# Shaping a minibinder against a SiaC family domain

The binder covers a mostly helical surface of a bacterial SiaC family regulatory phosphoprotein domain-containing protein. Aliphatic and aromatic side chains lie there among serines, lysines and other polar residues, next to a short stretch of loop.

Target sequence: MENLVFNDLTIEVGEPVSGKIRLDWKGKSNDRQPRKILDPFFVTICDAAKEMQSAIEMHFEDLEYFNSSTITAIIQLIQDLRNKQVPLEIVYDQTMKWQKLSFDALKIFEKKQEGLLKISAIE

The minibinder has 64 residues and meets this surface with two helices.

Starting sequence: MSDEERQRWIDRVIRAFQRTIARIAEALLRALAAARPDGARIRRLTIALAEQILRLLAFVLRNQ

The predicted pose of the binder on its target:
């Protein structure tokens, strides 16, 4: 599986380990319509996760910035993966105030995802 | 205004944003769980949620 590289955003695809496909978001996500690029990429990742019976683990520790269009895309991705019954884990750096505020707000979605979503802070 | 009063005001504004964000997120979760989901409402709530998160971040950055 190939990495996503688009403008200032990189999503690195790690080697699958212990039933997880690791994705590391890096740089800046500032495109106005990120779904045009993200949707085909995540179709590929989701198909691989289903084939391998794996979870997706998204890491945001190295992401410097995202805009509201990216937040919207992440919310929609959370719902798309739930509908496809693909487990999703999100990991963020709580020492970064903008990440803490953003991802703590998204934790509300854990309540209704039947264990398919986990959002975890690191220090 | 003292630094302590300003910080308490900042904290109150952050909590108000967080309450609004939680309310929109709950409405979105209910819309997604509806027997006949309304795509337009789901899209509007998703956008509203994302906008409020960004407004909270902008407020925090202006008042660091």
């Amino acid at each position: 599986m190939e990495n996503l590289v688009f403008n200032d955003l990189t999503i690195e695809v790690g080697e699958p380990v212990s039933g997880k496909i690791r994705l590391d978001w890096k740089g800046k996500s500032n495109d106005r319509q990120p779904r045009k690029i993200l949707d085909p990429f995540f179709v590929t990742i989701c198909d691989a996760a289903k084939e391998m019976q794996s979870a997706i683990e998204m890491h945001f520790e190295d992401l410097e910035y995202f805009n509201s269009s990216t937040i919207t895309a992440i919310i929609q991705l959370i719902q798309d993966l739930r509908n496809k019954q693909v487990p999703l884990e999100i990991v963020y750096d709580q020492t970064m105030k903008w990440q803490k505020l953003s991802f703590d707000a998204l934790k509300i979605f854990e309540k209704k995802q039947e264990g398919l979503l986990k959002i975890s802070a690191i220090e | 205004m003292s630094d302590e009063e300003r910080q308490r005001w900042i904290d109150r504004v952050i909590r108000a944003f967080q309450r609004t964000i939680a309310r929109i997120a709950e409405a979105l979760l209910r819309a997604l769980a509806a027997a006949r989901p309304d795509g337009a409402r789901i899209r509007r709530l998703t956008i509203a949620l994302a906008e409020q998160i960004l407004r909270l971040l902008a407020f925090v950055l202006r008042n660091q």

All structures and binding effects described here are computed, not measured. Each variant is compared with the parent, meaning the best design so far.

## L29H

Problem: Leu29, on binder helix 1, rests against target Ile108, Phe109 and Lys112. What is the expected binding outcome of L29H?

Solution: Probably diminished binding, so the parent stays. The variant cannot be placed reliably on the target, leaving its contacts unknown. A polar ring may suit this greasy patch less well than leucine does.

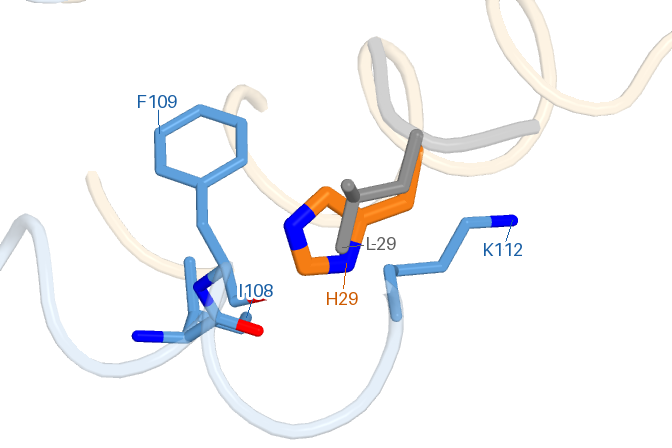
L29H beside target Ile108, Phe109 and Lys112, with the old side chain gray, the new one orange and target residues blue. The close-ups each come from a single predicted structure, whose polar contacts are dashed; the text counts only contacts that most of the models share.

## L54D

Problem: Leu54, on binder helix 2, lies against target Ser68. Would L54D likely compromise the binder's hold?

Solution: Unlikely; the hold would probably tighten greatly, and this variant becomes the parent. Asp54 still meets Ser68. A short carboxylate plausibly suits this polar spot, where the target's loop enters a helix, better than a hydrocarbon side chain.

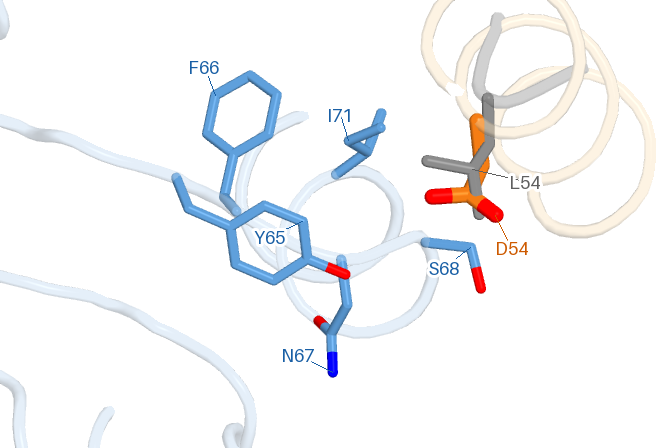
L54D with target Tyr65, Phe66, Asn67, Ser68 and Ile71.

## L29W/L32Y

Problem: Binder Leu29 touches target Ile108, Phe109 and Lys112, while Leu32, a turn further along, touches target Gln79. Does L29W/L32Y reduce affinity?

Solution: Yes, predicted affinity falls sharply, and the parent stays. Tyr32 keeps Gln79, but Trp29 retains only Lys112, and binder Glu26 loses Ile108. The rings may be too bulky, though neither replacement can be blamed alone.

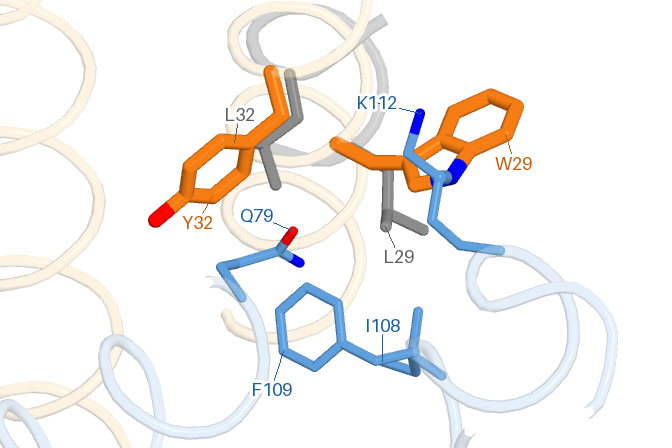
L29W/L32Y with target Gln79, Ile108, Phe109 and Lys112.

## A22R

Problem: Ala22, on binder helix 1, makes no lasting contact with the target. Would A22R be a gain or a loss for binding?

Solution: Neither one, by prediction, so the parent is unchanged. Arg22 only grazes target Ile108, which suggests a position too peripheral to matter much.

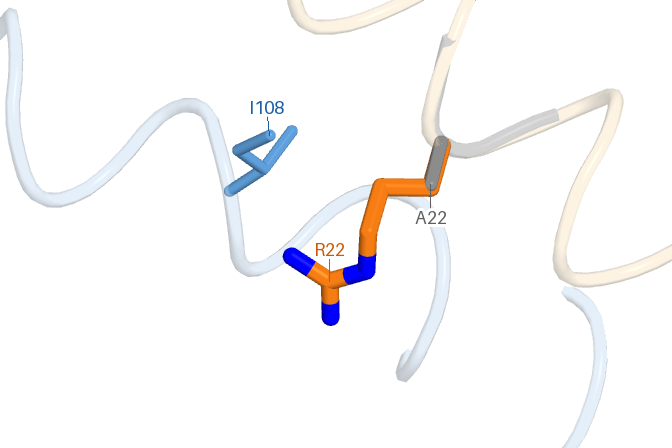
A22R with target Ile108.

## L29E

Problem: Binder Leu29 sits against target Ile108, Phe109 and Lys112. What is the expected binding outcome of L29E?

Solution: Probably much diminished binding, and leucine stays. Glu29 contacts only Lys112, and binder Glu26 comes away from Ile108. Placing a charge beside hydrophobic side chains likely costs more than the nearby lysine can repay.

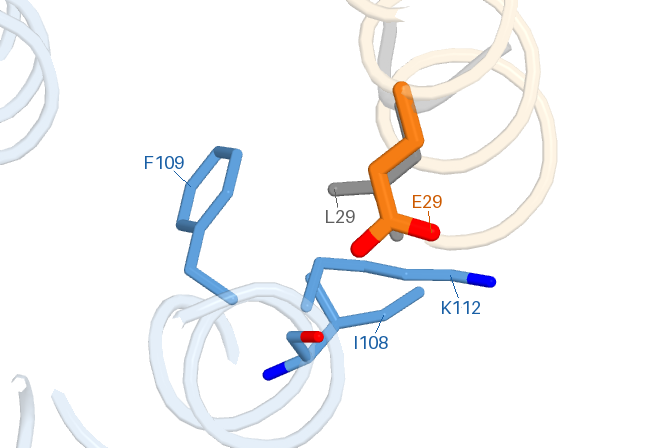
L29E with target Ile108, Phe109 and Lys112.

## D3E/A25G

Problem: On binder helix 1, Asp3 has no regular target partner and Ala25 leans on target Ile108. Would D3E/A25G likely compromise the hold?

Solution: Unlikely; the hold would probably tighten, and both replacements enter the parent. Glu3 remains unengaged, and Gly25 just brushes Ile108. These contacts do not explain the gain. Removing a methyl group might let the helix settle differently, but the two effects cannot be separated.

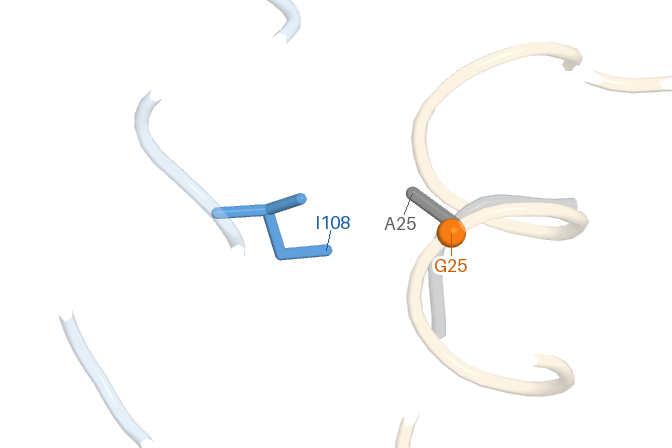
A25G with target Ile108.

## L28F

Problem: Leu28, on binder helix 1, presses against target Phe109. Does L28F reduce affinity?

Solution: Yes, modelled affinity decreases, so Leu28 stays. Phe28 keeps Phe109 and reaches target Ile75, and binder Leu57 picks up target Ser102. However, binder Leu29 and Leu32 lose target Phe109 and Gln79, respectively. The larger ring seems to make room for itself at its neighbors' expense.

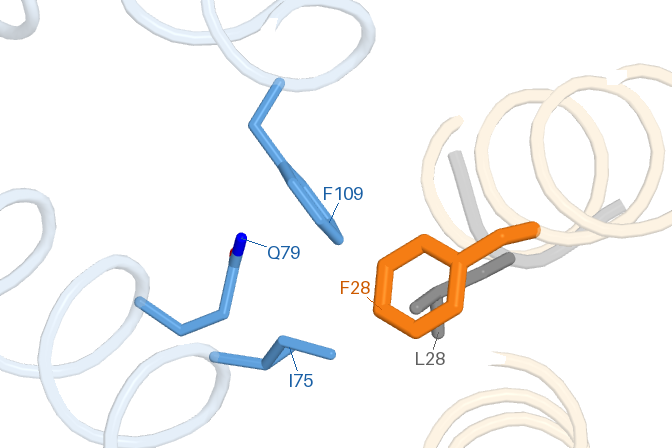
L28F with target Ile75, Gln79 and Phe109.

## L29Y/L32Q

Problem: Binder Leu29 covers target Ile108, Phe109 and Lys112, and binder Leu32 meets target Gln79. Would L29Y/L32Q be a gain or a loss?

Solution: A large predicted loss, and the parent stands. Gln32 still meets Gln79, while Tyr29 touches only Lys112. An aromatic ring again appears to fit poorly at position 29, although the polar replacement at 32 may contribute.

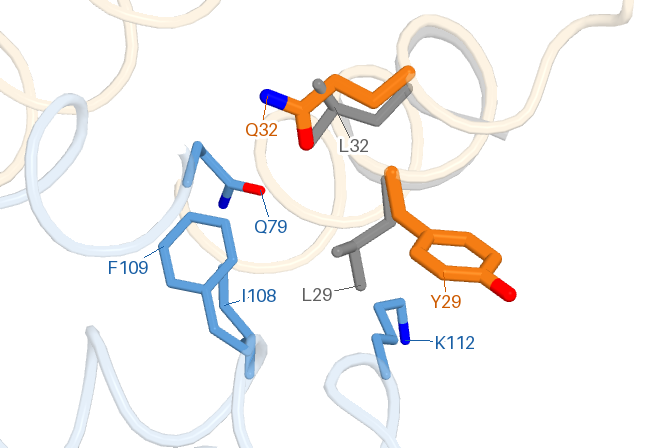
L29Y/L32Q with target Gln79, Ile108, Phe109 and Lys112.

## A58R

Problem: Ala58, on binder helix 2, has no consistent target contact. What is the expected binding outcome of A58R?

Solution: Probably improved binding, and the replacement is carried forward. Arg58 hydrogen-bonds to target Tyr65, as binder Asp54 now does too. Binder Ile14 and Ile53 also gain contacts with target Leu101 and Leu106, respectively. Arginine's long reach and hydrogen-bond donors likely help secure the helix to the target's loop.

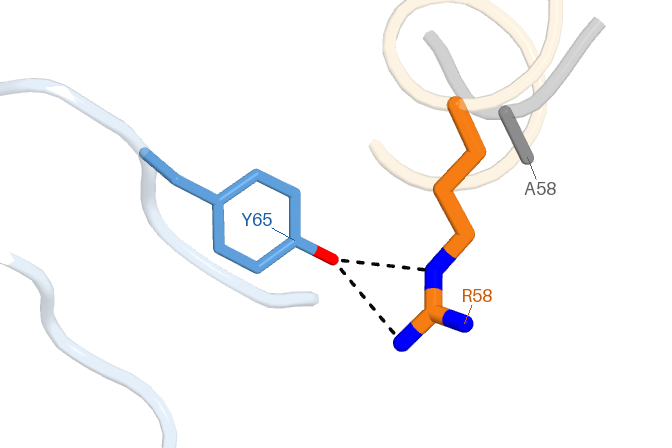
A58R with target Tyr65.

## T46Y

Problem: Thr46, on binder helix 2, nestles against target Thr72 and Ile75. Would T46Y likely compromise the hold?

Solution: Yes, a weaker hold is predicted, so threonine stays. Tyr46 keeps Ile75 but trades Thr72 for target Gln76. Binder Leu29 also loses target Phe109, and binder Leu32 loses target Gln79, suggesting that the ring's bulk disturbs the neighboring helix.

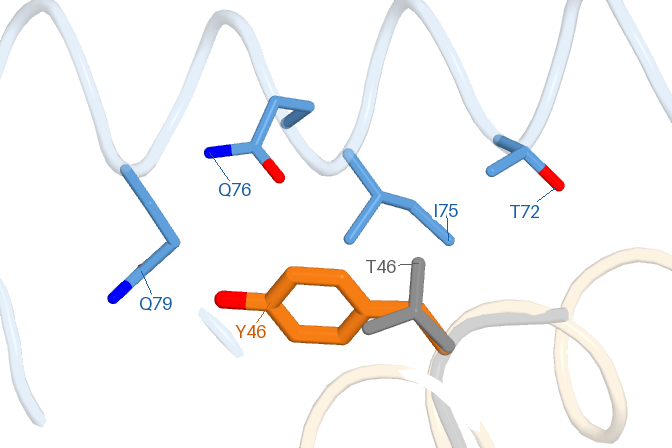
T46Y with target Thr72, Ile75, Gln76 and Gln79.

## A50H

Problem: Ala50, on binder helix 2, is tucked against target Ser68, Ile71 and Thr72. Does A50H reduce affinity?

Solution: Yes, computed affinity drops steeply, and the parent is kept. No dependable bound arrangement emerges. A space that accommodates a methyl group probably cannot take an imidazole ring.

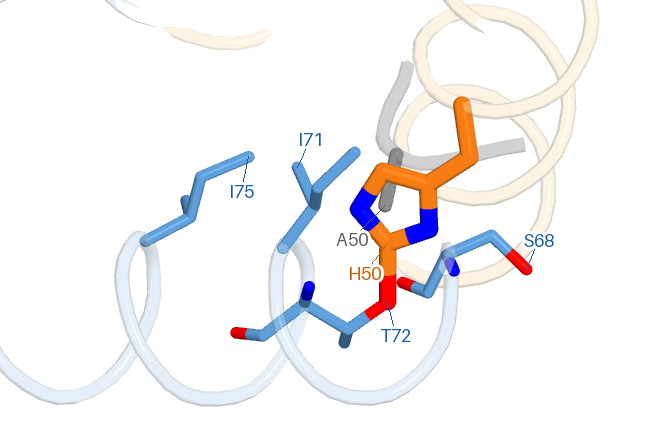
A50H with target Ser68, Ile71, Thr72 and Ile75.

## Q7R/L29V

Problem: On binder helix 1, Gln7 lacks a stable target contact, while Leu29 meets target Ile108, Phe109 and Lys112. Would Q7R/L29V be a gain or a loss?

Solution: Neither one is predicted, so the parent remains. Arg7 finds no partner, and Val29 touches only Lys112. Unless Arg7 compensates, losing Ile108 and Phe109 is tolerable here. The earlier losses involving position 29 may therefore owe more to bulk or polarity than to missing contacts.

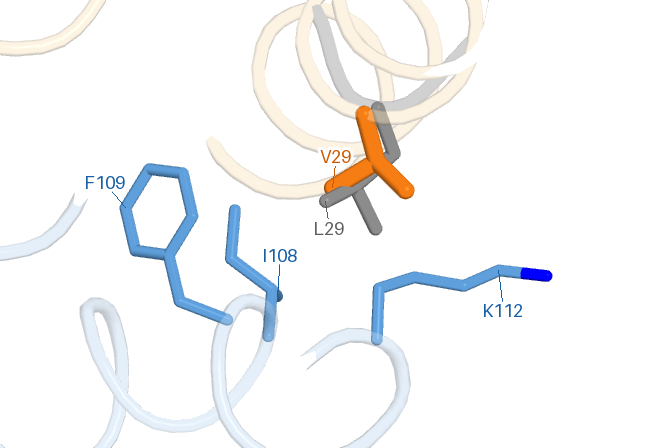
L29V with target Ile108, Phe109 and Lys112.

## L49A/R58Y

Problem: On binder helix 2, Leu49 spans target Ile75 and Phe109, and Arg58 hydrogen-bonds to target Tyr65. What is the expected binding outcome of L49A/R58Y?

Solution: Probably diminished binding, and neither replacement is kept. Ala49 scarcely reaches Ile75, and Tyr58 has no lasting contact. Binder Ile14, Leu29 and Ile53 lose target Leu101, Lys112 and Leu106, respectively. Binder Glu26 and Val60 gain target Ile108 and Leu101, and binder Thr46 hydrogen-bonds to target Gln79. Thinner hydrophobic packing, the missing arginine bond or both may outweigh these additions.

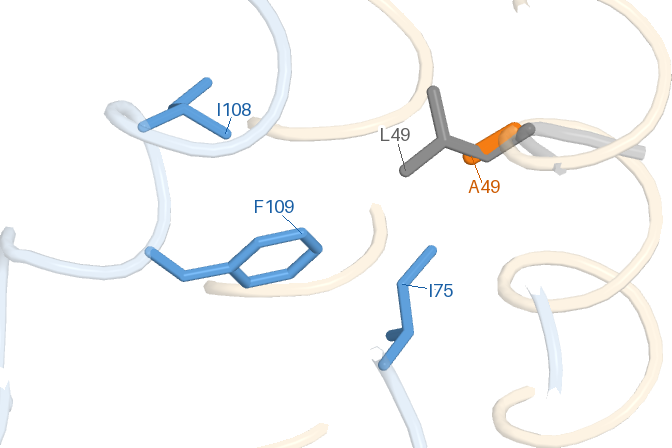
L49A with target Ile75, Ile108 and Phe109.

## A50H/E51S

Problem: Binder Ala50 fits against target Ser68, Ile71 and Thr72, and its neighbor Glu51 skims Ser68. Would A50H/E51S likely compromise the hold?

Solution: Yes, the predicted hold weakens severely, and the parent stays. The variant has no trustworthy placement on the target. Since A50H alone behaves similarly, histidine is the likely cause, and a smaller neighbor offers no apparent rescue.

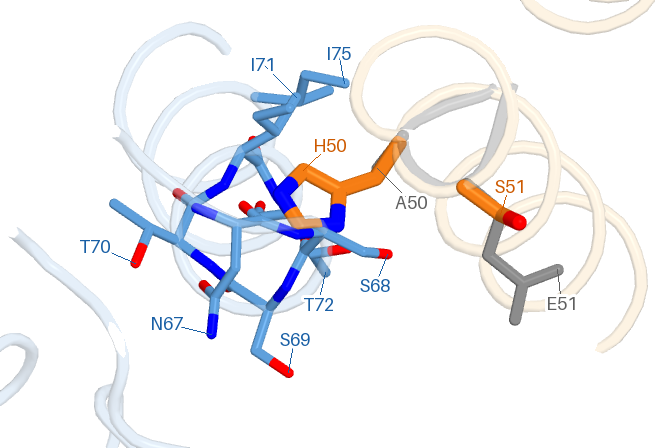
A50H/E51S laid onto the parent's pose, with target residues including Ser68, Ile71 and Thr72.

## I47V/A50G

Problem: On binder helix 2, Ile47 lightly touches target Thr72, and Ala50 contacts target Ser68, Ile71 and Thr72. Does I47V/A50G reduce affinity?

Solution: Yes, predicted affinity decreases greatly, so the parent stands. Val47 still brushes Thr72, while Gly50 only grazes alanine's partners and target Ile75. Binder Asp54 loses its hydrogen bond to target Tyr65 and its contact with target Asn67, and binder Leu57 also leaves Tyr65. Glycine may leave a gap and loosen the helix, though I47V could share responsibility.

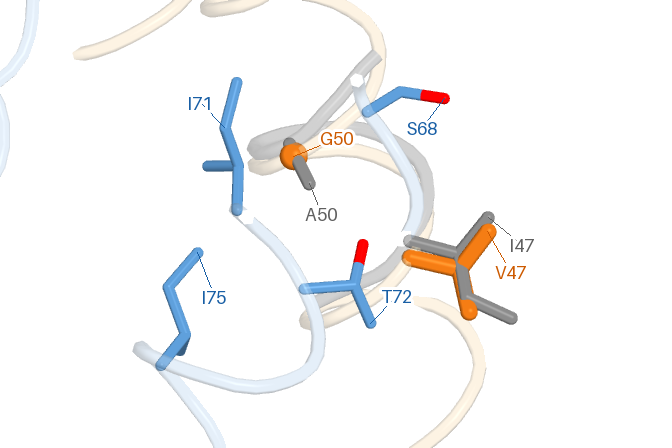
I47V/A50G with target Ser68, Ile71, Thr72 and Ile75.

## I21V

Problem: Ile21, on binder helix 1, makes glancing contact with target Ala105. Would I21V be a gain or a loss?

Solution: Neither one, as modelled, and the parent is retained. Val21 touches Ala105 just as lightly, so the missing carbon probably contributes little. Binder Asp54 loses a hydrogen bond to the backbone of target Ser68, without evident cost.

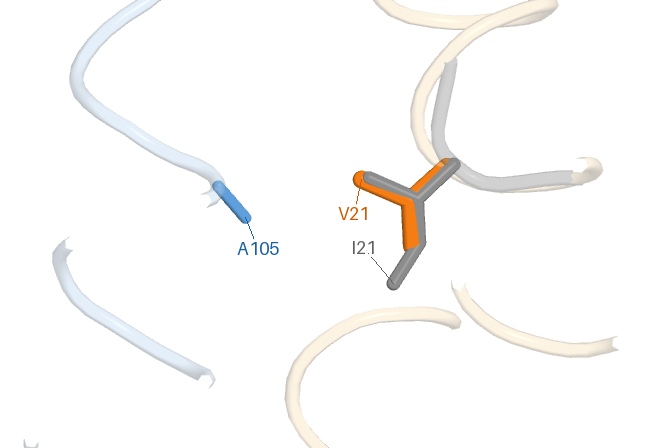
I21V with target Ala105.

## D3E/A25G/L54D/A58R

The best design overall carries these four replacements. It is predicted to bind far better than the starting design, and its interface is modelled with confidence.

Final sequence: MSEEERQRWIDRVIRAFQRTIARIGEALLRALAAARPDGARIRRLTIALAEQIDRLLRFVLRNQ

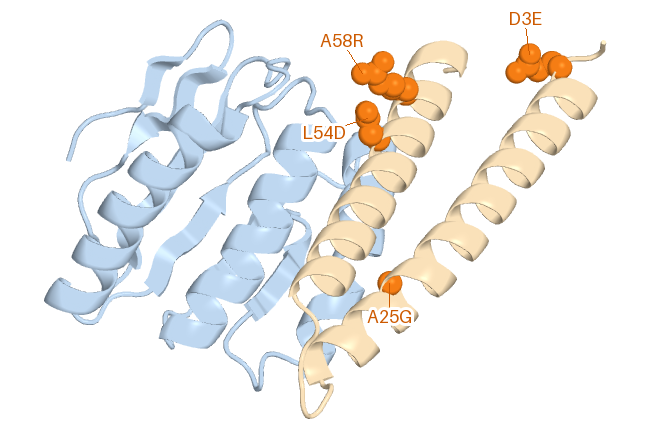
The final complex, with the target pale blue, the binder pale orange and side chains that differ from the start as orange spheres.

## What the target wants

The predictions favor aliphatic side chains over the target's hydrophobic surface. Binder Leu28, Leu29 and Leu49 gather around target Phe109, with Leu32 nearby on target Gln79. Binder Ile53, Leu56, Leu57, Val60 and Leu61 extend the interface toward target Trp98 and Leu101, although no variant probes them. Position 50 favors alanine, apparently for its close fit against target Ser68, Ile71 and Thr72. By the target's loop, the predictions favor hydrogen-bonding side chains: aspartate at binder position 54 above all, and arginine at 58 to reach target Tyr65. Glycine at 25 is favored in combination with D3E.

The same predictions argue against aromatic bulk at binder positions 28 and 46, and against rings or a negative charge at 29, where valine seems tolerable. They also disfavor histidine at 50 and, on the evidence of paired replacements only, glycine at 50 or alanine at 49.